# Shaping an antibody interface against a BON domain protein

The target was a BON domain-containing protein from Gammaproteobacteria bacterium SG8_31. The binding site spanned a helix, neighboring loops and arginine-rich strands. Nothing here was measured: every structure and outcome is a prediction.

Target sequence: MDEGEGDVDATWASSYSSTDEDSELARRIGHRLEADPALEKEDLHVQVRRGVVTLKGEVTDIQTLDRAVQTAAGVEGVRRVVSKLTVEVSPS

Starting antibody Fv: VH: EVKLLESGPGLVAPSESLSITCTISGFLLTYSIDSWIRQPPGKGLEWLGVIFTNGNTDFNSLFKSRLSITRDNSKSQVFLEMDSLQTDDTAMYYCAKYIYSFNMEYWGQGTSVTVSS VL: EIVMTQSPKFMSTSIGDRVNITCKATQNIDDEVTWYQQKPGQSPQALIFLADDRFTGVPARFTGSGSGTDFTLTINNVKSEDLADYFCLQLLYAPYTFGSGTKLEIK

A model of the two together, with the target as the first chain:
Amino acid sequence: MDEGEGDVDATWASSYSSTDEDSELARRIGHRLEADPALEKEDLHVQVRRGVVTLKGEVTDIQTLDRAVQTAAGVEGVRRVVSKLTVEVSPS
Amino acid sequence: EVKLLESGPGLVAPSESLSITCTISGFLLTYSIDSWIRQPPGKGLEWLGVIFTNGNTDFNSLFKSRLSITRDNSKSQVFLEMDSLQTDDTAMYYCAKYIYSFNMEYWGQGTSVTVSS
Amino acid sequence: EIVMTQSPKFMSTSIGDRVNITCKATQNIDDEVTWYQQKPGQSPQALIFLADDRFTGVPARFTGSGSGTDFTLTINNVKSEDLADYFCLQLLYAPYTFGSGTKLEIK
């Protein structure tokens, strides 16, 4: 191992192990959101902590918001979805 | 408007079983978490269990062997079953629903259950 | 089981005051705290989720704060309709557990 490993061993290993499952879950959710034609153009952000999924971003309408939540809630390993999505308000 | 209404037996004899139905009405989204909570007279709230969107359940370990939670989406109903009731199971029983898309949580008005001979 | 120690148990305050109600968890629960209001004769109503996010329709005078083990519900500009019991709930580790409650009275 190179000598740089010792600089981050204890802190890195502890932090890394606590987020591995969450990071994989976030990637799976993100992939499904990007693969959905109704959602692919939306700028959606996914955060996962211990199976709790937080969705952030601004979406075009309530149907799109609900679809994003539905997609996230359907992924195996998700305990709960928290929506911090907002619907874009038209200036009309 | 989403409304929840618990319907239960009122009075139950010791060692008998409790069955409570939570009926949901109003505008209803399918993606939600349903929970059961009780409040013994003069005491705080006790979480009993939950049924998740995917149908999985989780229960308070103090009651786990005695509880069952099921859901029938076609009837808009959630069911609580509790076995082997004793007098300290006397409480107000509530159902609650959290709706993901709106970050809204609704509670029923509660149904009083008294365990007495 | 995670114990949620809530304080004070009882508080008497005046209309217009600022009130703080605290919950302390026996272990780290990140921000997985929900606050509830239960008015006399009514079922609980949800106020705050994830420690500091208001449920839809909850007035802005209710705010939440904290993370880890220490959490606070703040009621700004107390109104007569705020007479209620207030409860915290932790939602990270089953069995999910409520605080013992705080009774708020208006002088």
């Amino acid at each position: 191992m190179d000598e740089g490993e010792g600089d981050v061993d204890a802190t890195w290993a502890s932090s890394y192990s606590s987020t591995d499952e969450d990071s994989e879950l976030a990637r799976r959710i993100g992939h499904r959101l990007e693969a959905d034609p109704a959602l692919e153009k939306e700028d959606l952000h996914v955060q996962v902590r211990r199976g709790v999924v937080t969705l952030k971003g601004e979406v075009t309408d309530i149907q799109t918001l609900d679809r994003a939540v539905q997609t996230a809630a359907g992924v195996e390993g998700v305990r709960r979805v928290v929506s911090k999505l907002t619907v874009e308000v038209s200036p009309s | 408007e989403v409304k929840l209404l618990e319907s239960g037996p009122g009075l139950v004899a010791p060692s008998e079983s409790l069955s409570i139905t939570c009926t949901i009405s109003g505008f209803l989204l399918t993606y939600s978490i349903d929970s059961w909570i009780r409040q013994p007279p003069g005491k705080g709230l006790e979480w009993l269990g939950v049924i998740f969107t995917n149908g999985n359940t989780d229960f308070n370990s103090l009651f786990k062997s005695r509880l069952s939670i099921t859901r029938d989406n076609s009837k808009s109903q959630v069911f609580l079953e509790m076995d082997s009731l004793q007098t300290d199971d006397t409480a107000m029983y509530y159902c609650a629903k959290y709706i993901y898309s709106f970050n809204m949580e609704y509670w029923g008005q509660g149904t009083s259950v008294t365990v007495s001979s | 089981e995670i114990v949620m120690t809530q304080s004070p148990k009882f508080m008497s305050t005046s209309i217009g005051d600022r009130v703080n109600i605290t919950c302390k968890a026996t272990q780290n629960i990140d921000d997985e705290v929900t606050w509830y209001q239960q008015k006399p004769g009514q079922s609980p109503q949800a106020l705050i989720f994830l420690a500091d996010d208001r449920f839809t329709g909850v007035p802005a005078r209710f705010t939440g704060s904290g993370s880890g083990t220490d959490f606070t519900l703040t009621i700004n500009n107390v109104k007569s309709e705020d007479l209620a019991d207030y409860f915290c709930l932790q939602l990270l580790y089953a069995p999910y557990t409520f605080g013992s409650g705080t009774k708020l009275e208006i002088k």

Numbering is sequential along each chain. Antibody residues are labeled heavy or light, and all others belong to the target. Each variant was compared with the parent sequence, the best design up to that point.

## 1. Heavy I33L/Y100Q

The antibody bearing heavy I33L/Y100Q was predicted to engage the target far more tightly than the starting design. In CDR-H3, heavy Tyr100 had rested against Val69, Ala73 and Val81. Glutamine kept the Val81 contact and added a hydrogen bond to its backbone; an amide plausibly suits an exposed strand edge. In CDR-H1, heavy residue 33 went from grazing Arg79 to packing against Arg80. Both mutations were carried forward, their separate contributions unknown.

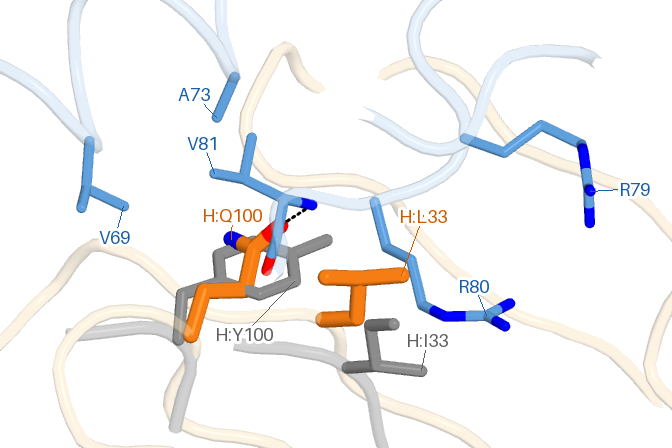
Heavy I33L/Y100Q near Arg79, Arg80 and Val81, with old side chains gray, new ones orange and target residues blue. Only one of the repeated predictions is pictured each time, with dashes for its possible hydrogen bonds; some don't hold up in repeat predictions, and the text doesn't count them.

## 2. Heavy N54Q, light L92A

With heavy N54Q and light L92A, predicted binding improved. Heavy residue 54, in CDR-H2, still touched Gly74, but now also hydrogen-bonded to the backbones of Val75 and Val78, probably through glutamine's extra reach. In CDR-L3, light Ala92 replaced leucine's packing against Arg50 with a backbone hydrogen bond. Arg50 also switched salt-bridge partners, from light Asp30 to light Glu32. This became the parent sequence.

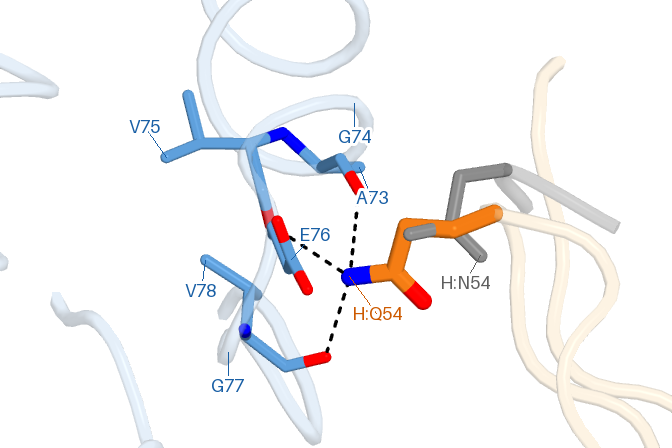
Heavy N54Q beside Gly74, Val75 and Val78.

## 3. Heavy L33W, light L91T

The heavy L33W, light L91T variant was expected to bind worse. Tryptophan contacted Arg79 as well as Arg80, but heavy Phe52, Thr53 and Gln54 all lost packing contacts, suggesting that the large ring displaced CDR-H2. Light residue 91 also lost its backbone hydrogen bond to Arg79. Neither mutation was kept.

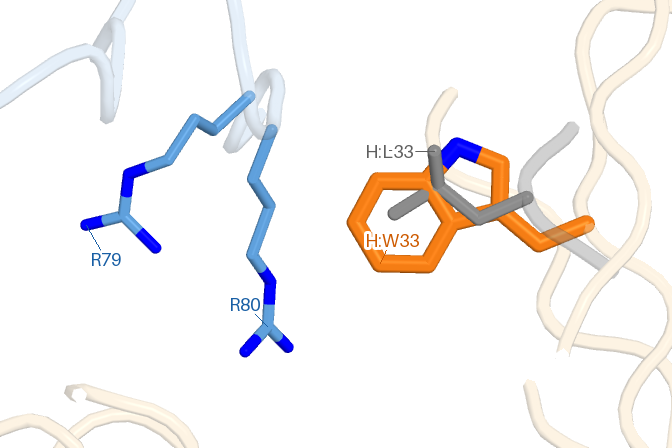
Heavy L33W against Arg79 and Arg80.

## 4. Heavy Q54G/Y98T

The computed verdict on heavy Q54G/Y98T was much weaker binding. No reliable complex emerged, so only the old contacts offer clues. Glycine removed the amide that had bonded to the Val75 and Val78 backbones, and threonine removed the CDR-H3 ring that had lain against Arg80. Either loss could have mattered.

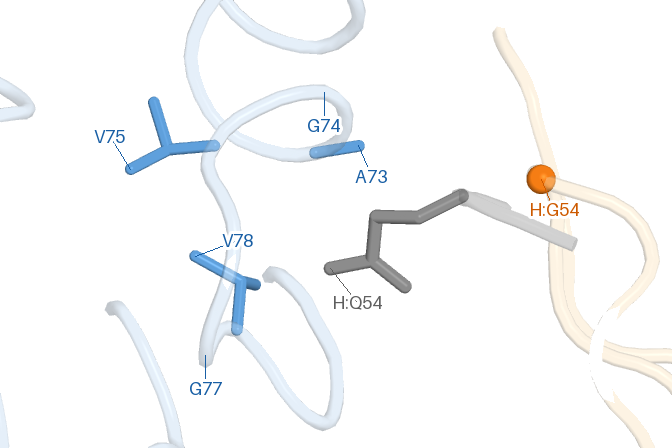
Heavy Q54G with Gly74, Val75 and Val78.

## 5. Heavy L33G, light F49D

Carrying heavy L33G and light F49D, the antibody fell far behind the parent sequence in predicted binding. Glycine gave up leucine's contact with Arg80. In the framework, light Asp49 formed a salt bridge to Arg80 but abandoned phenylalanine's packing against Val82, and heavy Gln100 lost its bond to the Val81 backbone. New charge pairing apparently could not replace that close fit.

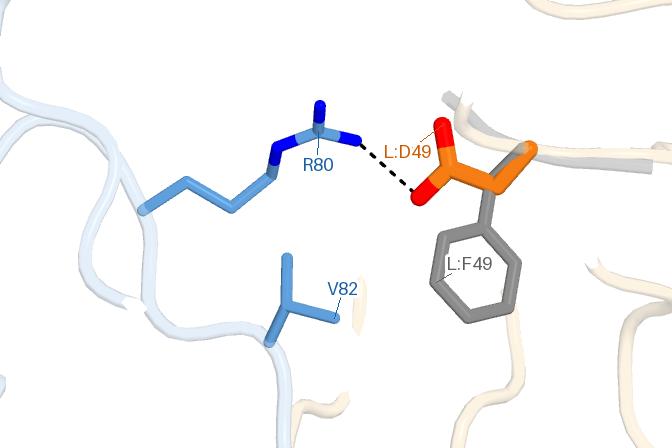
Light F49D near Arg80 and Val82.

## 6. Heavy L33D/S101W

The antibody bearing heavy L33D/S101W was modeled as engaging the target far less tightly, and its placement was uncertain. Heavy Ser101, in CDR-H3, had hydrogen-bonded to Asp66 while nestling against Val69, a spot that may be too tight for tryptophan. Aspartate also introduced charge where heavy Leu33 had offered Arg80 a nonpolar surface.

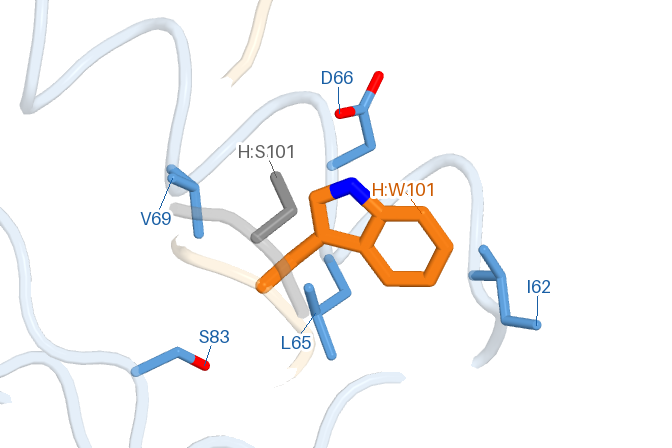
Heavy S101W beside Asp66 and Val69.

## 7. Heavy Y98F, light Y96E

For heavy Y98F with light Y96E, the prediction was weakened binding. Phenylalanine packed against Arg80 as tyrosine had, and light residue 96, in CDR-L3, only brushed Arg79 before and after. The new glutamate made no salt bridge, although light Asp30 regained one with Arg50. These contacts do not explain the decline.

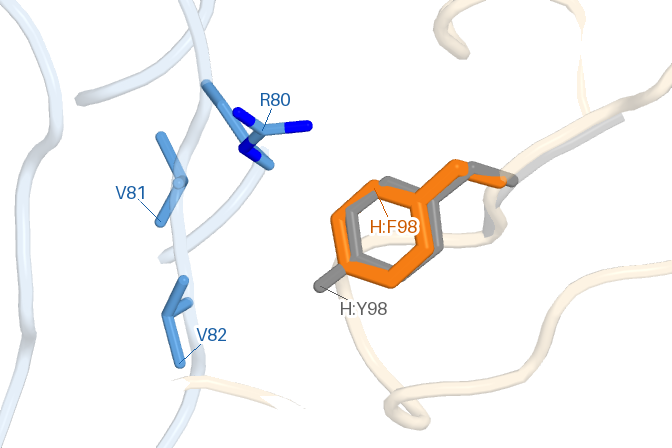
Heavy Y98F near Arg80, Val81 and Val82.

## 8. Heavy Y31R/S32G/L33I/Y98W

The heavy Y31R/S32G/L33I/Y98W variant was predicted to bind better. In CDR-H1, heavy residue 31 traded packing against Gln70 for a hydrogen bond through its own backbone, while heavy residue 32 still made no lasting contact. The restored heavy Ile33 and new heavy Trp98 both retained contact with Arg80, which lost a salt bridge to light Glu32. Tryptophan's broad ring may suit arginine's flat guanidinium group, but no mutation can be credited alone. All four entered the parent sequence.

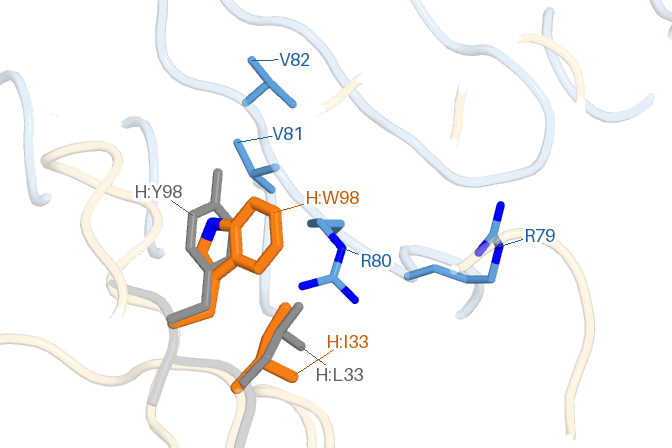
Heavy L33I/Y98W around Arg79 and Arg80.

## 9. Heavy T53R/N103R, light E32R/F49L

The modeled verdict on heavy T53R/N103R with light E32R/F49L was a steep loss of binding, with no trustworthy docked structure. Heavy Thr53 had touched Ala73, heavy Asn103 had bonded to the Ser83 backbone, and light Phe49 had covered Val82. Light Glu32, in CDR-L1, had paired with Arg50 and Arg79. Reversing its charge and adding two more arginines probably clashed with this positive surface.

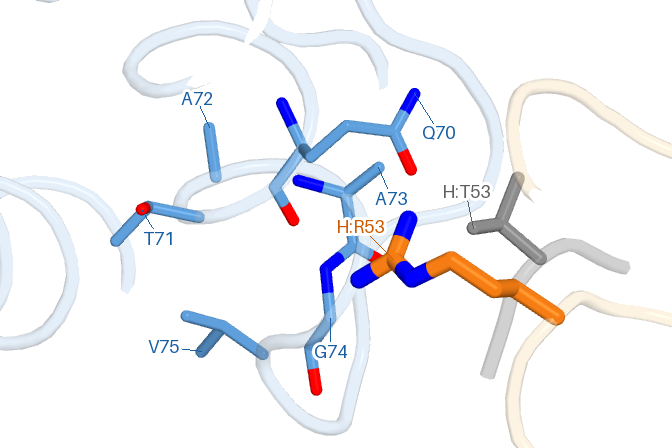
Heavy T53R near Ala73 and Gly74, with the variant overlaid on the earlier design's pose.

## 10. Light L91Y/Y96R

Light L91Y/Y96R greatly underperformed the parent sequence in predicted binding. Light Tyr91 preserved the backbone bond to Arg79 and added packing against Arg80. However, light Arg96 put a positive charge near Arg80, where tyrosine had merely skimmed Arg79. Repulsion may have shifted the antibody, since heavy Thr30 and Arg31 lost their hydrogen bonds to the helix.

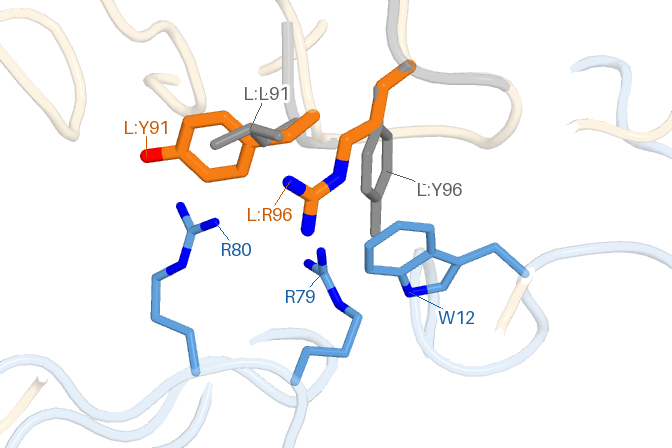
Light L91Y/Y96R near Arg79 and Arg80, with the old binder overlaid on the new pose.

## 11. Light D30S/L50I

The antibody bearing light D30S/L50I was expected to engage the target about as tightly as the parent sequence. In CDR-L1, serine replaced aspartate's packing and salt bridge with a hydrogen bond to the same Arg49. In CDR-L2, isoleucine met Val82 as leucine had. Keeping both partners may explain the tolerance. The parent sequence stayed unchanged.

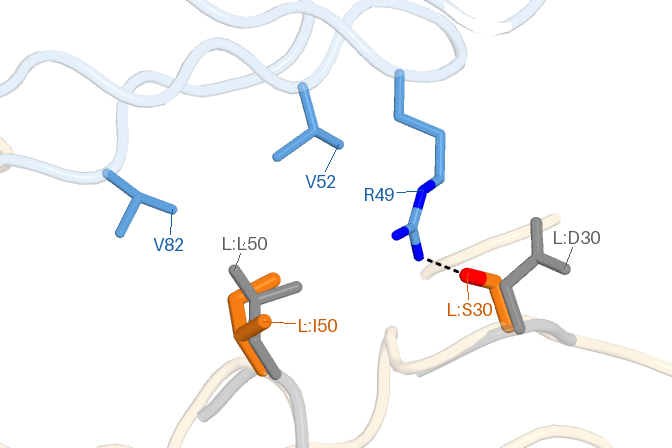
Light D30S/L50I with Arg49 and Val82.

## 12. Heavy W98S, light A92Y

With heavy W98S and light A92Y, computed binding weakened sharply, and no dependable binding arrangement was found. Serine could not supply the broad surface that heavy Trp98 had presented to Arg80. Tyrosine may also have crowded the spot where light Ala92 had bonded to Arg50 through its backbone.

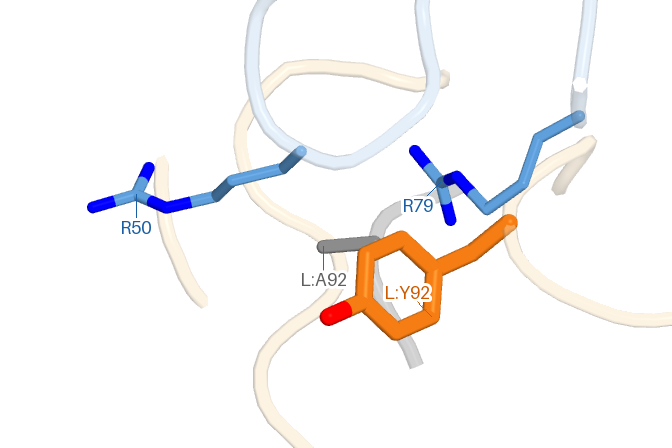
Light A92Y near Arg50 and Arg79.

## 13. Heavy S101V, light Y96L

The heavy S101V, light Y96L variant was predicted to bind much worse. Valine packed against Leu65, Asp66 and Val69, but lacked serine's hydroxyl for bonding to Asp66, possibly leaving that carboxylate covered without a partner. Light residue 96 lost its faint Arg79 contact, and its ring may also have supported the antibody's own loops.

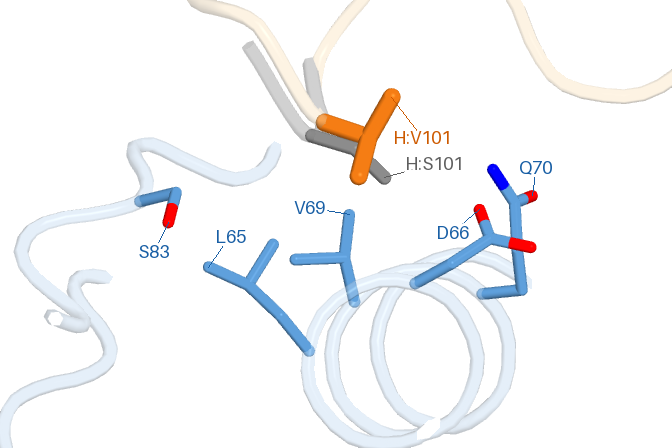
Heavy S101V against Leu65, Asp66 and Val69.

## 14. Heavy T30G/S101R

For heavy T30G/S101R, the computed verdict was much poorer binding. Heavy Arg101 formed a salt bridge with Asp66 but lost serine's contact with Val69. In CDR-H1, glycine erased heavy Thr30's hydrogen bonds to Asp66 and Gln70. Two small hydroxyl side chains seemed to suit this helix better than one long, charged one.

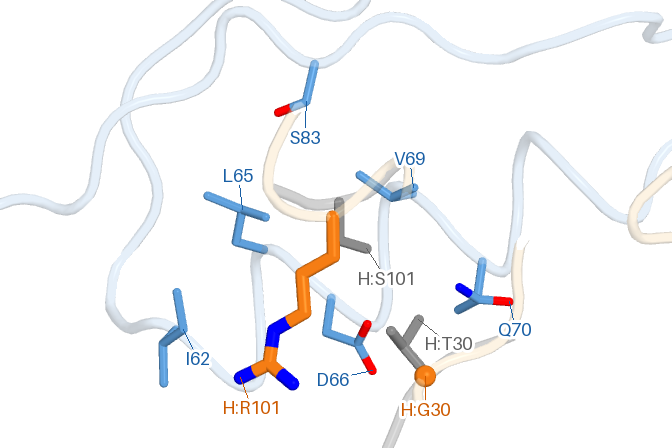
Heavy T30G/S101R near Asp66, Val69 and Gln70.

## 15. Heavy F102V, light F49L

Carrying heavy F102V and light F49L, the antibody trailed the parent sequence in modeled binding. In CDR-H3, valine no longer reached Ile62, while light Leu49 only grazed Val82. Hydrogen bonds from heavy Thr30 to Asp66 and heavy Asn103 to Ser83 also disappeared, despite new light-chain contacts with Arg80. The phenylalanines probably supplied reach that smaller hydrophobic residues lacked.

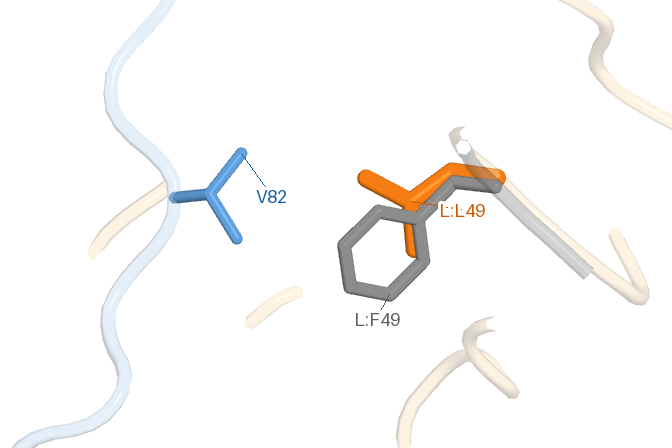
Light F49L beside Val82.

## 16. Heavy T30I/S101D, light E32D/L50E

The antibody bearing heavy T30I/S101D and light E32D/L50E was predicted to engage the target less tightly. Light Asp32 and Glu50 kept their predecessors' partners, and each added a salt bridge to Arg80. However, heavy Ile30 lost threonine's bonds to Asp66 and Gln70. Heavy Asp101 bonded to Gln70 but placed negative charge beside Asp66, serine's former partner. Losses along the helix apparently outweighed the new salt bridges.

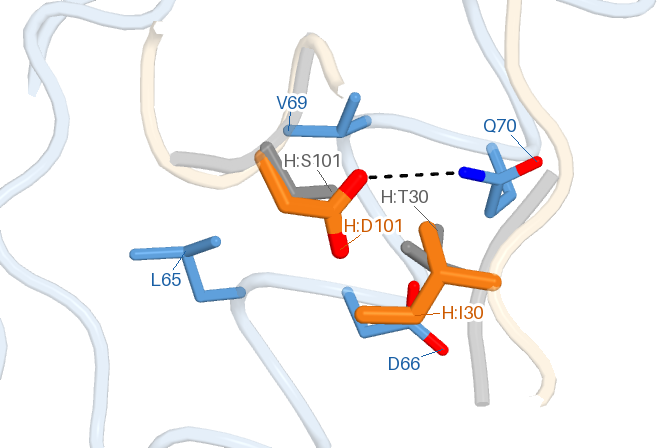
Heavy T30I/S101D near Asp66 and Gln70, with the old binder overlaid on the new pose.

## What this target wants

The best design was variant 8, predicted to bind far better than the start, with a confidently modeled interface. It carried heavy Y31R/S32G/N54Q/Y98W/Y100Q and light L92A.

Final sequence: VH: EVKLLESGPGLVAPSESLSITCTISGFLLTRGIDSWIRQPPGKGLEWLGVIFTQGNTDFNSLFKSRLSITRDNSKSQVFLEMDSLQTDDTAMYYCAKWIQSFNMEYWGQGTSVTVSS VL: EIVMTQSPKFMSTSIGDRVNITCKATQNIDDEVTWYQQKPGQSPQALIFLADDRFTGVPARFTGSGSGTDFTLTINNVKSEDLADYFCLQLAYAPYTFGSGTKLEIK

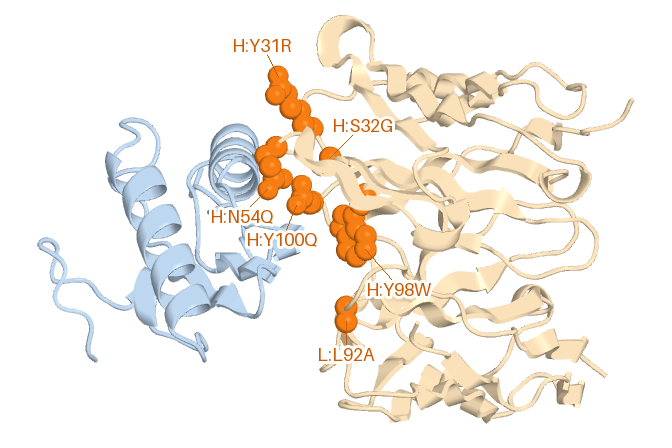
The final complex, with the target pale blue, the antibody pale orange and side chains differing from the start as orange spheres.

Because mutations always came in groups, individual preferences remain inferences. Along the helix, the predictions favored small hydroxyl residues, heavy Thr30 and Ser101, facing Asp66 and Gln70. They also favored amides reaching the target's backbone: heavy Gln54 to Val78, heavy Gln100 to Val81 and heavy Asn103 to Ser83.

Around Arg80, the preferred packing came from a large aromatic at heavy 98 and isoleucine or leucine at heavy 33. Heavy Phe102 covered Ile62, while light Phe49 and an aliphatic residue at light 50 covered Val82. Light Glu32 paired with Arg50 and Arg79, light Asp53 paired with Lys84, and a small light Ala92 sat beside Arg50.

The predictions argued against adding positive charge near the target's arginines, shrinking the aromatic contacts, replacing light Tyr96 or heavy Ser101, and trading close packing or hydrogen bonds for extra salt bridges.